# Reading the interface between a minibinder and a cystatin domain

The target is a cystatin domain-containing protein from Unidentata. Its binding site consists largely of loops and strands, with hydrophobic side chains lying beside charged ones and exposed backbone.

Target sequence: MFFGWRETSLLCFLLLYGVPNPSTGAPGQFPNSLIRPGAPFPVKTSDPNVQRAARLGVYRYNNRSNDIFLFKESRINNATEQIVEGVIYRLNVDIRRTECRKGIPHPNLDRCAFQKEKMLNKKLTCDFEVWFTPGEQNVHIPVMLCR

Starting binder, a 75-residue helical minibinder: DDELEEWLEENKQFLKKMKKRYLKKLKKMKKELKKNPSKAMKKKIKRYKKFYKQKIKKFLKNVKEHKKEYLKQQQ

Here is the predicted structure of the unmutated complex.
Amino acid sequence: MFFGWRETSLLCFLLLYGVPNPSTGAPGQFPNSLIRPGAPFPVKTSDPNVQRAARLGVYRYNNRSNDIFLFKESRINNATEQIVEGVIYRLNVDIRRTECRKGIPHPNLDRCAFQKEKMLNKKLTCDFEVWFTPGEQNVHIPVMLCR
Amino acid sequence: DDELEEWLEENKQFLKKMKKRYLKKLKKMKKELKKNPSKAMKKKIKRYKKFYKQKIKKFLKNVKEHKKEYLKQQQ
Repeated sequence: MFFGWRETSLLCFLLLYGVPNPSTGAPGQFPNSLIRPGAPFPVKTSDPNVQRAARLGVYRYNNRSNDIFLFKESRINNATEQIVEGVIYRLNVDIRRTECRKGIPHPNLDRCAFQKEKMLNKKLTCDFEVWFTPGEQNVHIPVMLCR
Repeated sequence: DDELEEWLEENKQFLKKMKKRYLKKLKKMKKELKKNPSKAMKKKIKRYKKFYKQKIKKFLKNVKEHKKEYLKQQQ
């Protein structure tokens, strides 16, 4: 949610970073290529906050999954960071089944190897939206879509 | 470049608004601490300050990176 978005004198641009911007067909000058303040910005997938957000999404997936094995992030394919009242990460993440069984409280996924057997080797691609806020409940994950 | 100058000004105004909002909330939290002193409230204020500092650092980094990328495309 972009609360600061409406308080600035923004022009009526319908384009967001990574959305159909005519950057490929336009001249070397791209007047609409500037990302307005409060809009999503690209962020490196190696960023520690991106990595933290991905793991939190994986915890949410495991909490809701009926699989007998825990899943773990195997690759963060894409990430954006949006600065509003808090910070919002939107991630596209591959997750894979591990050898660790569900039911262990507070599992250490860092010690879970991925399944090696082809029949057990399941991979999903997930979209996570992870919100960090300064309040007592400082993490909120309103979007988890895995296919 | 008039678009870059407008964009930089928009980012300045956004930063100003973030600062105003931060200072207003911080003032409210300090007033509450004075009214009802507690270690939990002191911790909450410290955490809020840290979160704000990290958020501003991220914002300025994003502005710098985007400006650099935009200027590169203009060459």

All structures and binding effects here are computed, not measured. Each variant is compared with the parent sequence, meaning the best design so far.

## Helix 2 and the proline-containing loops

Q: What happens to predicted affinity when Lys55 to Gln and Gln73 to Phe are introduced into the binder?

A: It falls sharply, and the parent sequence stays. Binder Lys55 lies against target Ile83 and Val87 and hydrogen-bonds to the backbone of Val84 and Glu85. Glutamine still finds backbone, at Val84 and Gly86, but leaves the hydrophobic side chains. Binder Phe73 rests on target Pro31, where glutamine only grazed Phe30 and Ser33. Losing the packing of lysine's long carbon chain is a plausible cause.

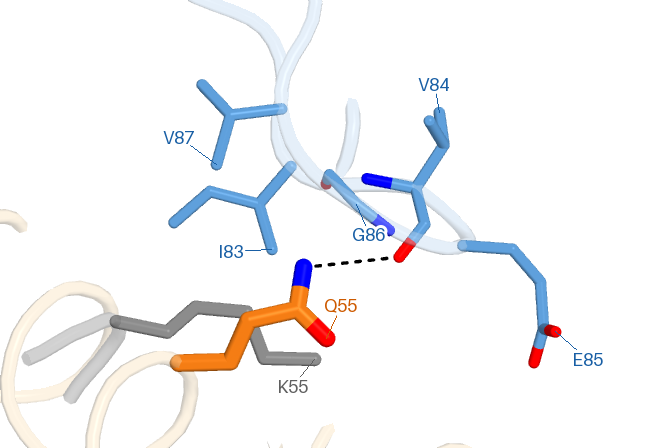
Binder Lys55 to Gln beside target Ile83 through Val87, with the old side chain gray, the new one orange and target residues blue. In every panel, a dashed line is a polar contact in that particular model; the description keeps to bonds found in a majority of the models.

Q: Before I order Glu10 to Tyr with Phe51 to His, is the pair expected to hurt binding?

A: Yes, predicted binding suffers badly, so neither is kept. Binder Glu10 forms a salt bridge with target Arg36 and touches Pro37, while binder Phe51 nestles among target Gly86, Phe132, Thr133 and Pro134. The variant cannot be placed reliably, so its contacts are unknown. Smaller, more polar histidine may suit phenylalanine's niche poorly.

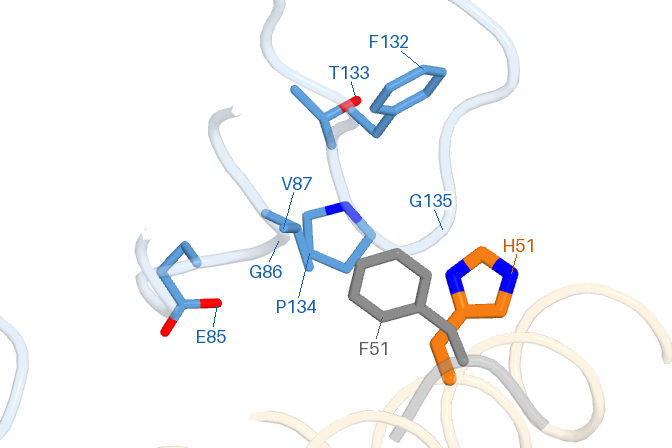
Binder Phe51 to His, with target Gly86, Phe132, Thr133 and Pro134.

Q: Is Lys61 to Met with Tyr70 to Gly harmful or helpful?

A: Harmful, by prediction, and the pair is dropped. Binder position 61 has no lasting contact either way, but glycine removes the ring that leaned on target Leu34. The binder shifts, bringing its Leu4, Lys12 and Leu60 against target Phe30, Phe13 and Cys12, respectively. Lost packing and glycine's tendency to loosen helices may both contribute.

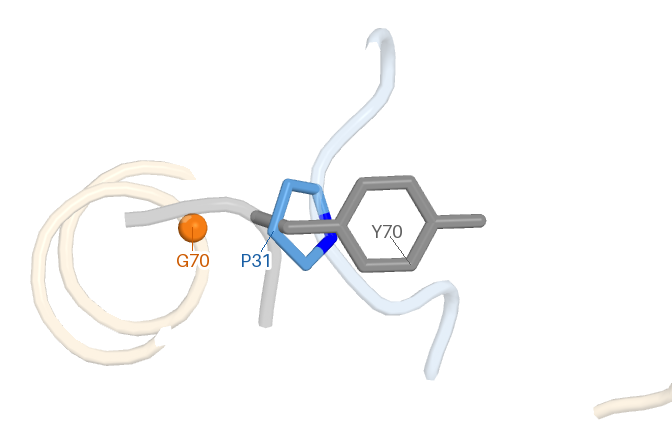
Binder Tyr70 to Gly near target Pro31, with the old binder laid onto the new pose.

## The Leu34 loop and the Ile83 strand

Q: How does modelled affinity respond to Glu3 to Asp and Val63 to Ile?

A: It holds steady, and the parent sequence remains. Binder Glu3 rests against target Leu34, which the shorter aspartate scarcely reaches, so that contact seems dispensable. Neither side chain at binder position 63 consistently meets the target.

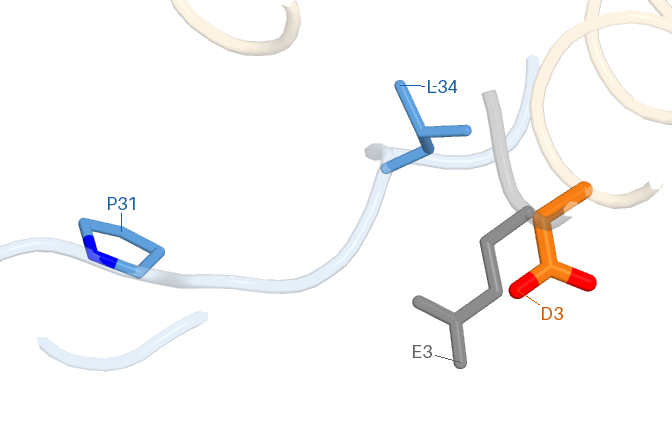
Binder Glu3 to Asp, with target Pro31 and Leu34.

Q: Would Phe59 to Val with Asn62 to His be expected to hurt binding?

A: No, it is predicted to help, and this variant becomes the parent sequence. Binder Val59 keeps phenylalanine's contact with target Ile83 but gives up Pro37. Binder His62 preserves asparagine's contact with target Phe41 and hydrogen bond to Glu81, and adds packing against Glu81 and Ile83. Elsewhere, binder Arg47 reaches target Gly135 and Gln137, and binder Phe51 meets target Val87. Redistributing bulk may seat the helix better, though neither replacement is tested alone.

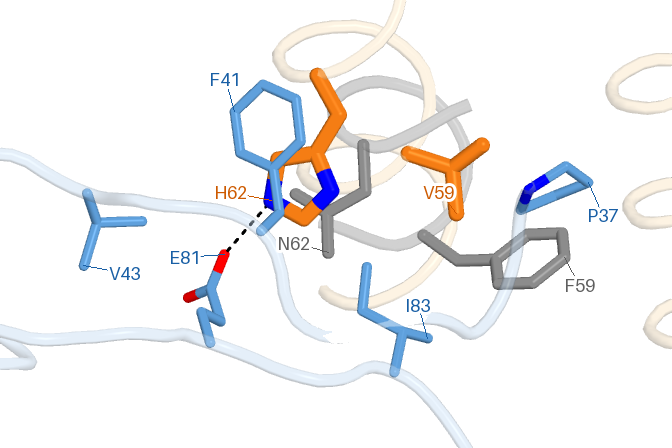
Binder Asn62 to His and Phe59 to Val, with target Pro37, Phe41, Glu81 and Ile83.

Q: Does Lys25 to Trp with Gln73 to Thr harm or help?

A: Neither, the prediction suggests, so they are not adopted. Binder position 25 has no stable target contact in either design, and threonine at 73 loses only a light brush with target Phe30, Pro31 and Asn32. Binder Arg47 loses its packing and moves its hydrogen bond from the backbone of target Gly135 to that of Pro134. Both replaced positions appear peripheral.

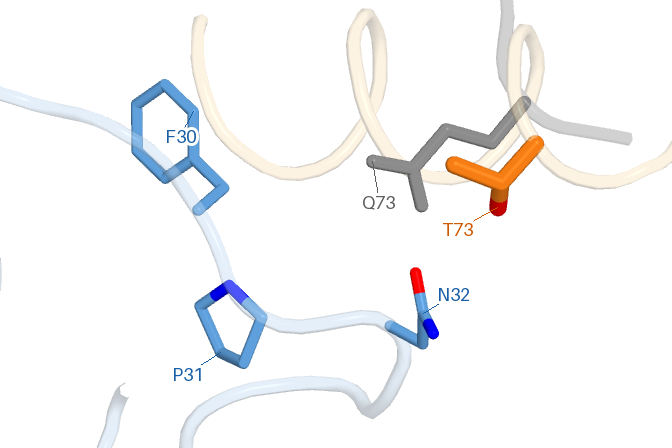
Binder Gln73 to Thr, with target Phe30, Pro31 and Asn32.

Q: What do Lys55 to Asn and Lys58 to Ser do to computed affinity?

A: It falls steeply, and both lysines stay. Binder Asn55 bonds to the backbone of target Val84 and touches Gly86, but loses Ile83, Val87 and the Glu85 backbone. Binder Lys58 lies along target Ile83 and Val87, salt-bridges Glu81 and hydrogen-bonds to Tyr89, whereas serine retains only Ile83. Short, neutral side chains probably cannot both cover this hydrophobic patch and reach its polar rim.

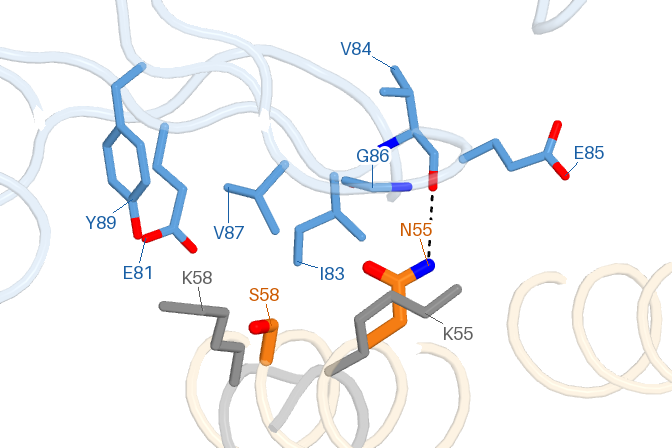
Binder Lys55 to Asn and Lys58 to Ser, with target Glu81, Ile83, Val84, Val87 and Tyr89.

## Target Pro37 and the acidic patch

Q: Before Phe14 to Asp and Lys61 to Arg go on the order sheet, are they predicted to hurt binding?

A: Yes, modelled binding suffers greatly, and the variant is discarded. Binder Phe14 covers target Pro37, Gly38 and Ile83, while aspartate meets only Pro37. Binder position 61 switches its salt bridge from target Asp47 to Glu81. The binder also moves, separating its Phe51 from target Phe132 and its Lys55 from target Val87. Putting a charge on a nonpolar surface is a likely cost, though the switched bridge may matter too.

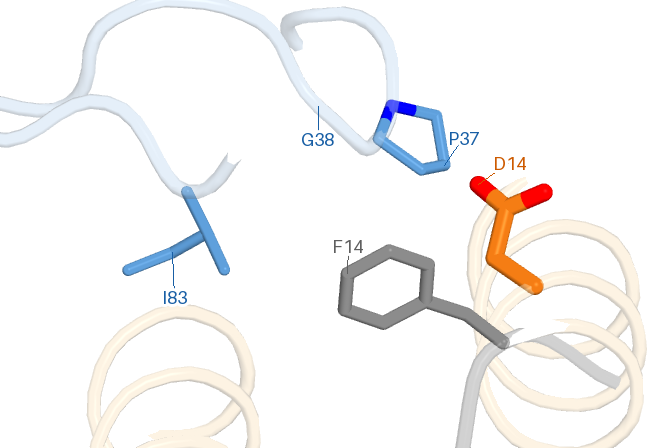
Binder Phe14 to Asp, with target Pro37, Gly38 and Ile83.

Q: Is Lys58 to Arg with His66 to Ser harmful or helpful?

A: Helpful, as computed, and both enter the parent sequence. With its broad charged tip, binder Arg58 bridges target Asp47 as well as Glu81, though it leaves Val87 and Tyr89. Binder Ser66 keeps a hydrogen bond to the target's Ser33 backbone but sheds histidine's contacts with Phe30, Leu34, Ile35 and Phe41. Binder Trp7 gains packing against target Ile35, and binder Glu65 against target Phe41. Either the added charge pairing or a resettled loop could explain the gain.

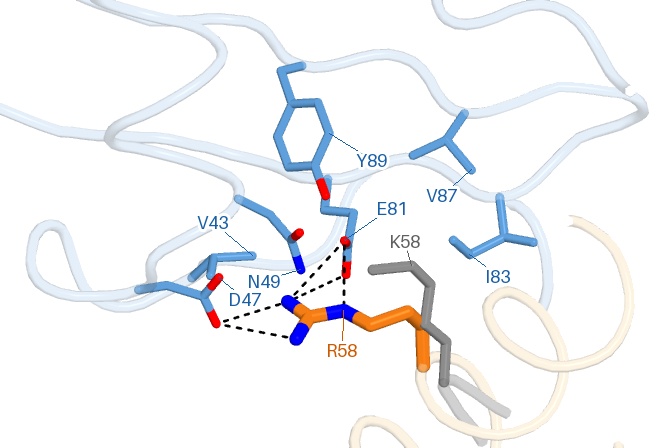
Binder Lys58 to Arg, with target Asp47, Glu81, Ile83, Val87 and Tyr89.

Q: Where does predicted affinity go with Glu6 to Arg and Arg58 to Lys?

A: It stays about level, so the parent sequence keeps Glu6 and Arg58. Binder position 6 touches target Phe30 with either charge. Lysine at 58 recovers target Val87 and Tyr89, while both it and binder Lys61 lack the bridge to target Asp47. Unless the other replacement compensates, arginine at 58 probably does not account for the preceding gain by itself.

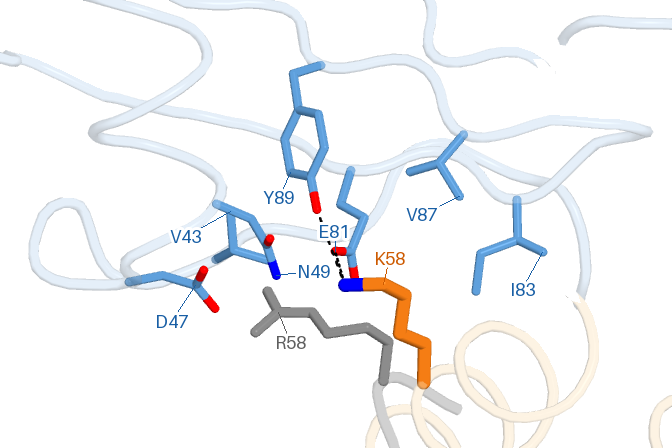
Binder Arg58 to Lys, with target Asp47, Glu81, Val87 and Tyr89.

## The loops around target Pro134 and Arg36

Q: Should I expect Phe51 to Tyr with Tyr70 to Asn to hurt binding?

A: Yes, predicted binding is far weaker, and neither is carried forward. Binder Tyr51 lies against target Pro134, Gly135 and Glu136, abandoning phenylalanine's contacts with Gly86, Val87, Phe132 and Thr133. Binder Asn70 keeps target Leu34 but loses Pro31, and binder Arg47 lets go of target Gly135. The added hydroxyl may not fit phenylalanine's niche, although losing the ring at 70 could share the blame.

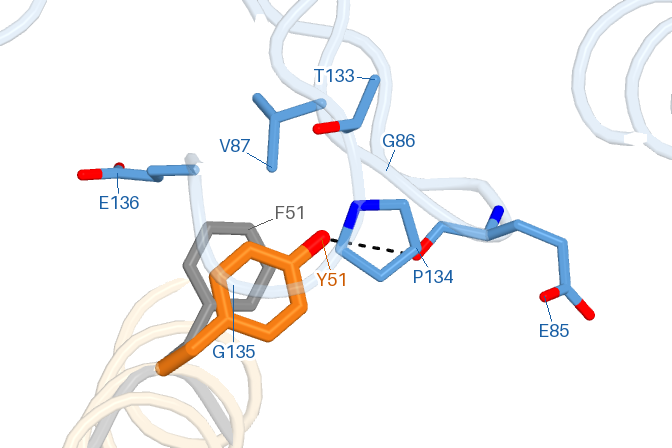
Binder Phe51 to Tyr near target Gly86, Val87 and Thr133 through Glu136, with the old binder laid onto the new pose.

Q: What happens to modelled affinity with Asp2 to Glu and Glu10 to Leu?

A: It holds steady, leaving the parent sequence unchanged. Binder position 2 has no persistent target contact. Binder Leu10 still touches target Phe30 and Pro37 but cannot form glutamate's salt bridge with Arg36. That bridge seems dispensable, which points suspicion toward histidine in the earlier variant pairing Glu10 to Tyr with Phe51 to His.

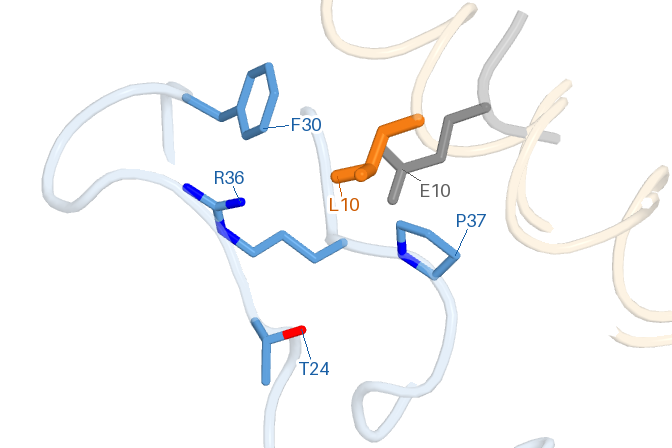
Binder Glu10 to Leu, with target Phe30, Arg36 and Pro37.

## The target loop from Phe30 to Phe41

Q: If I order His62 to Asn with Ser66 to Asn, is binding predicted to suffer?

A: No, the computed effect is essentially neutral, and the parent sequence stands. Binder Asn62 keeps target Phe41 and the Glu81 hydrogen bond but loses Ile83. Binder Asn66 retains the bond to the target's Ser33 backbone, adds one to the Ile35 backbone and touches Leu34 and Phe41. Gains may offset losses, or both positions may simply tolerate asparagine.

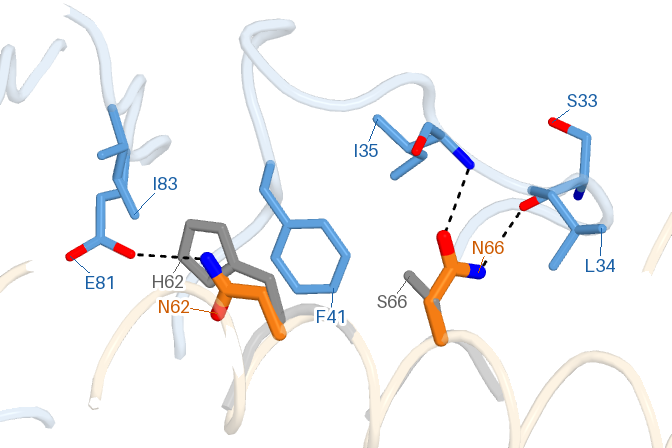
Binder Ser66 to Asn and His62 to Asn, with target Ser33, Leu34, Ile35, Phe41 and Glu81.

Q: Is Asp2 to Pro with Trp7 to Phe a harm or a help?

A: Apparently neither in the prediction, so both are left behind. Binder position 2 again has no steady partner. Binder Trp7 spans target Phe30, Leu34 and Ile35 and hydrogen-bonds to the Ile35 backbone, while phenylalanine, lacking a donor, keeps only Leu34. New contacts of binder Phe14 with target Ile83 and binder Ser66 with target Leu34 may compensate.

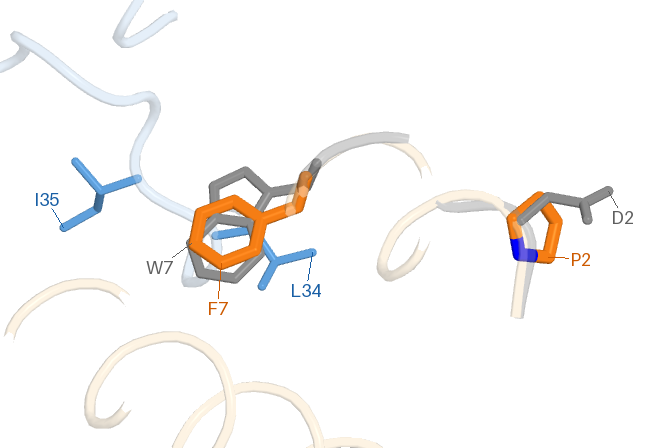
Binder Trp7 to Phe and Asp2 to Pro, with target Leu34 and Ile35 and the old binder laid onto the new pose.

Q: How does computed affinity respond to Glu3 to Phe and Lys55 to Gly?

A: It falls, and the parent sequence is retained. Binder position 3 meets target Pro31 either way. Binder Gly55 hardly reaches target Ile83 and loses Val87 and the Glu85 backbone bond, while binder Phe14 and Met18 move onto target Ile83. As with glutamine and asparagine, the result fits a need for lysine's reach at 55.

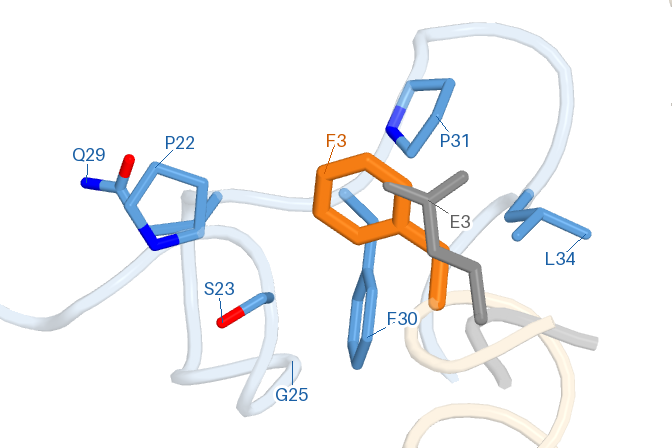
Binder Glu3 to Phe, with target Gln29, Phe30, Pro31 and Leu34.

Q: Before I order Asp2 to Asn with Glu6 to His, are they expected to hurt binding?

A: No, they are predicted to be essentially neutral, and neither is adopted. Binder position 2 still makes no lasting contact, and His6 only skims target Phe30, where glutamate rested against it. This edge of the interface appears tolerant.

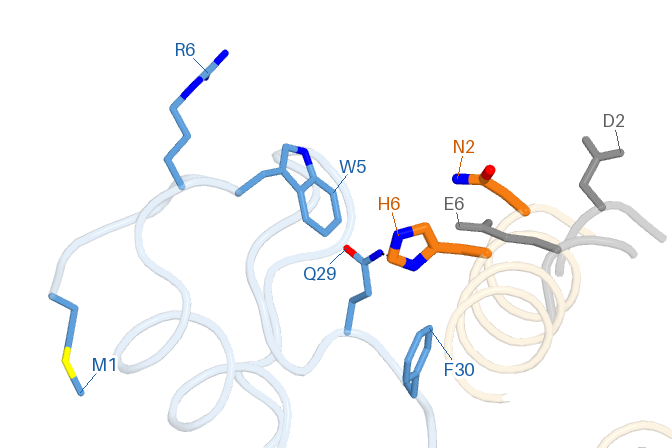
Binder Glu6 to His and Asp2 to Asn, with target Met1, Trp5, Arg6, Gln29 and Phe30.

## The whole interface

The best design carries Lys58 to Arg, Phe59 to Val, Asn62 to His and His66 to Ser. It is predicted to bind far better than the starting binder, and its interface is modelled with confidence.

Final binder: DDELEEWLEENKQFLKKMKKRYLKKLKKMKKELKKNPSKAMKKKIKRYKKFYKQKIKRVLKHVKESKKEYLKQQQ

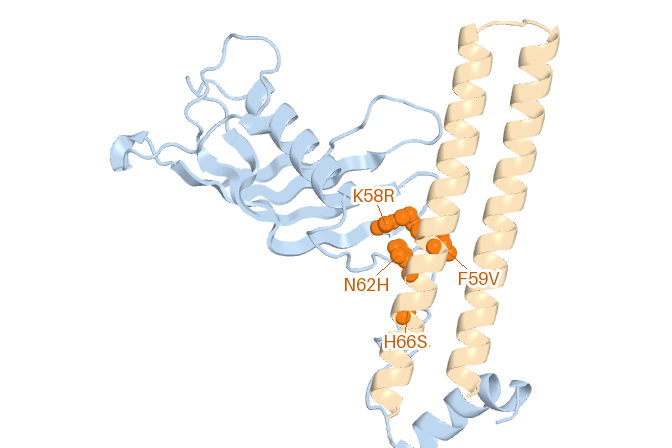
The final complex, with the target pale blue, the binder pale orange and side chains that differ from the start as orange spheres.

Because replacements come in pairs, the preferences of single positions are inferences. The predictions favor phenylalanine at binder position 14, over target Pro37 and Gly38, and at 51, between target Val87 and Pro134. They also favor long, positive side chains across target Ile83: lysine at binder position 55 to reach the loop backbone, and arginine or lysine at 58 to pair with target Glu81.

Farther along the binder, they favor Val59 together with His62, a small polar residue at 66, and Tyr70 against target Pro31 and Leu34. Asparagines at 62 and 66 are tolerated together, and binder positions 2, 3, 6, 7, 10, 25 and 73 each accept at least one alternative. The changes to avoid, on these predictions, are a negative charge at 14, a more polar ring at 51, shorter side chains at 55 and 58, and removal of the ring at 70.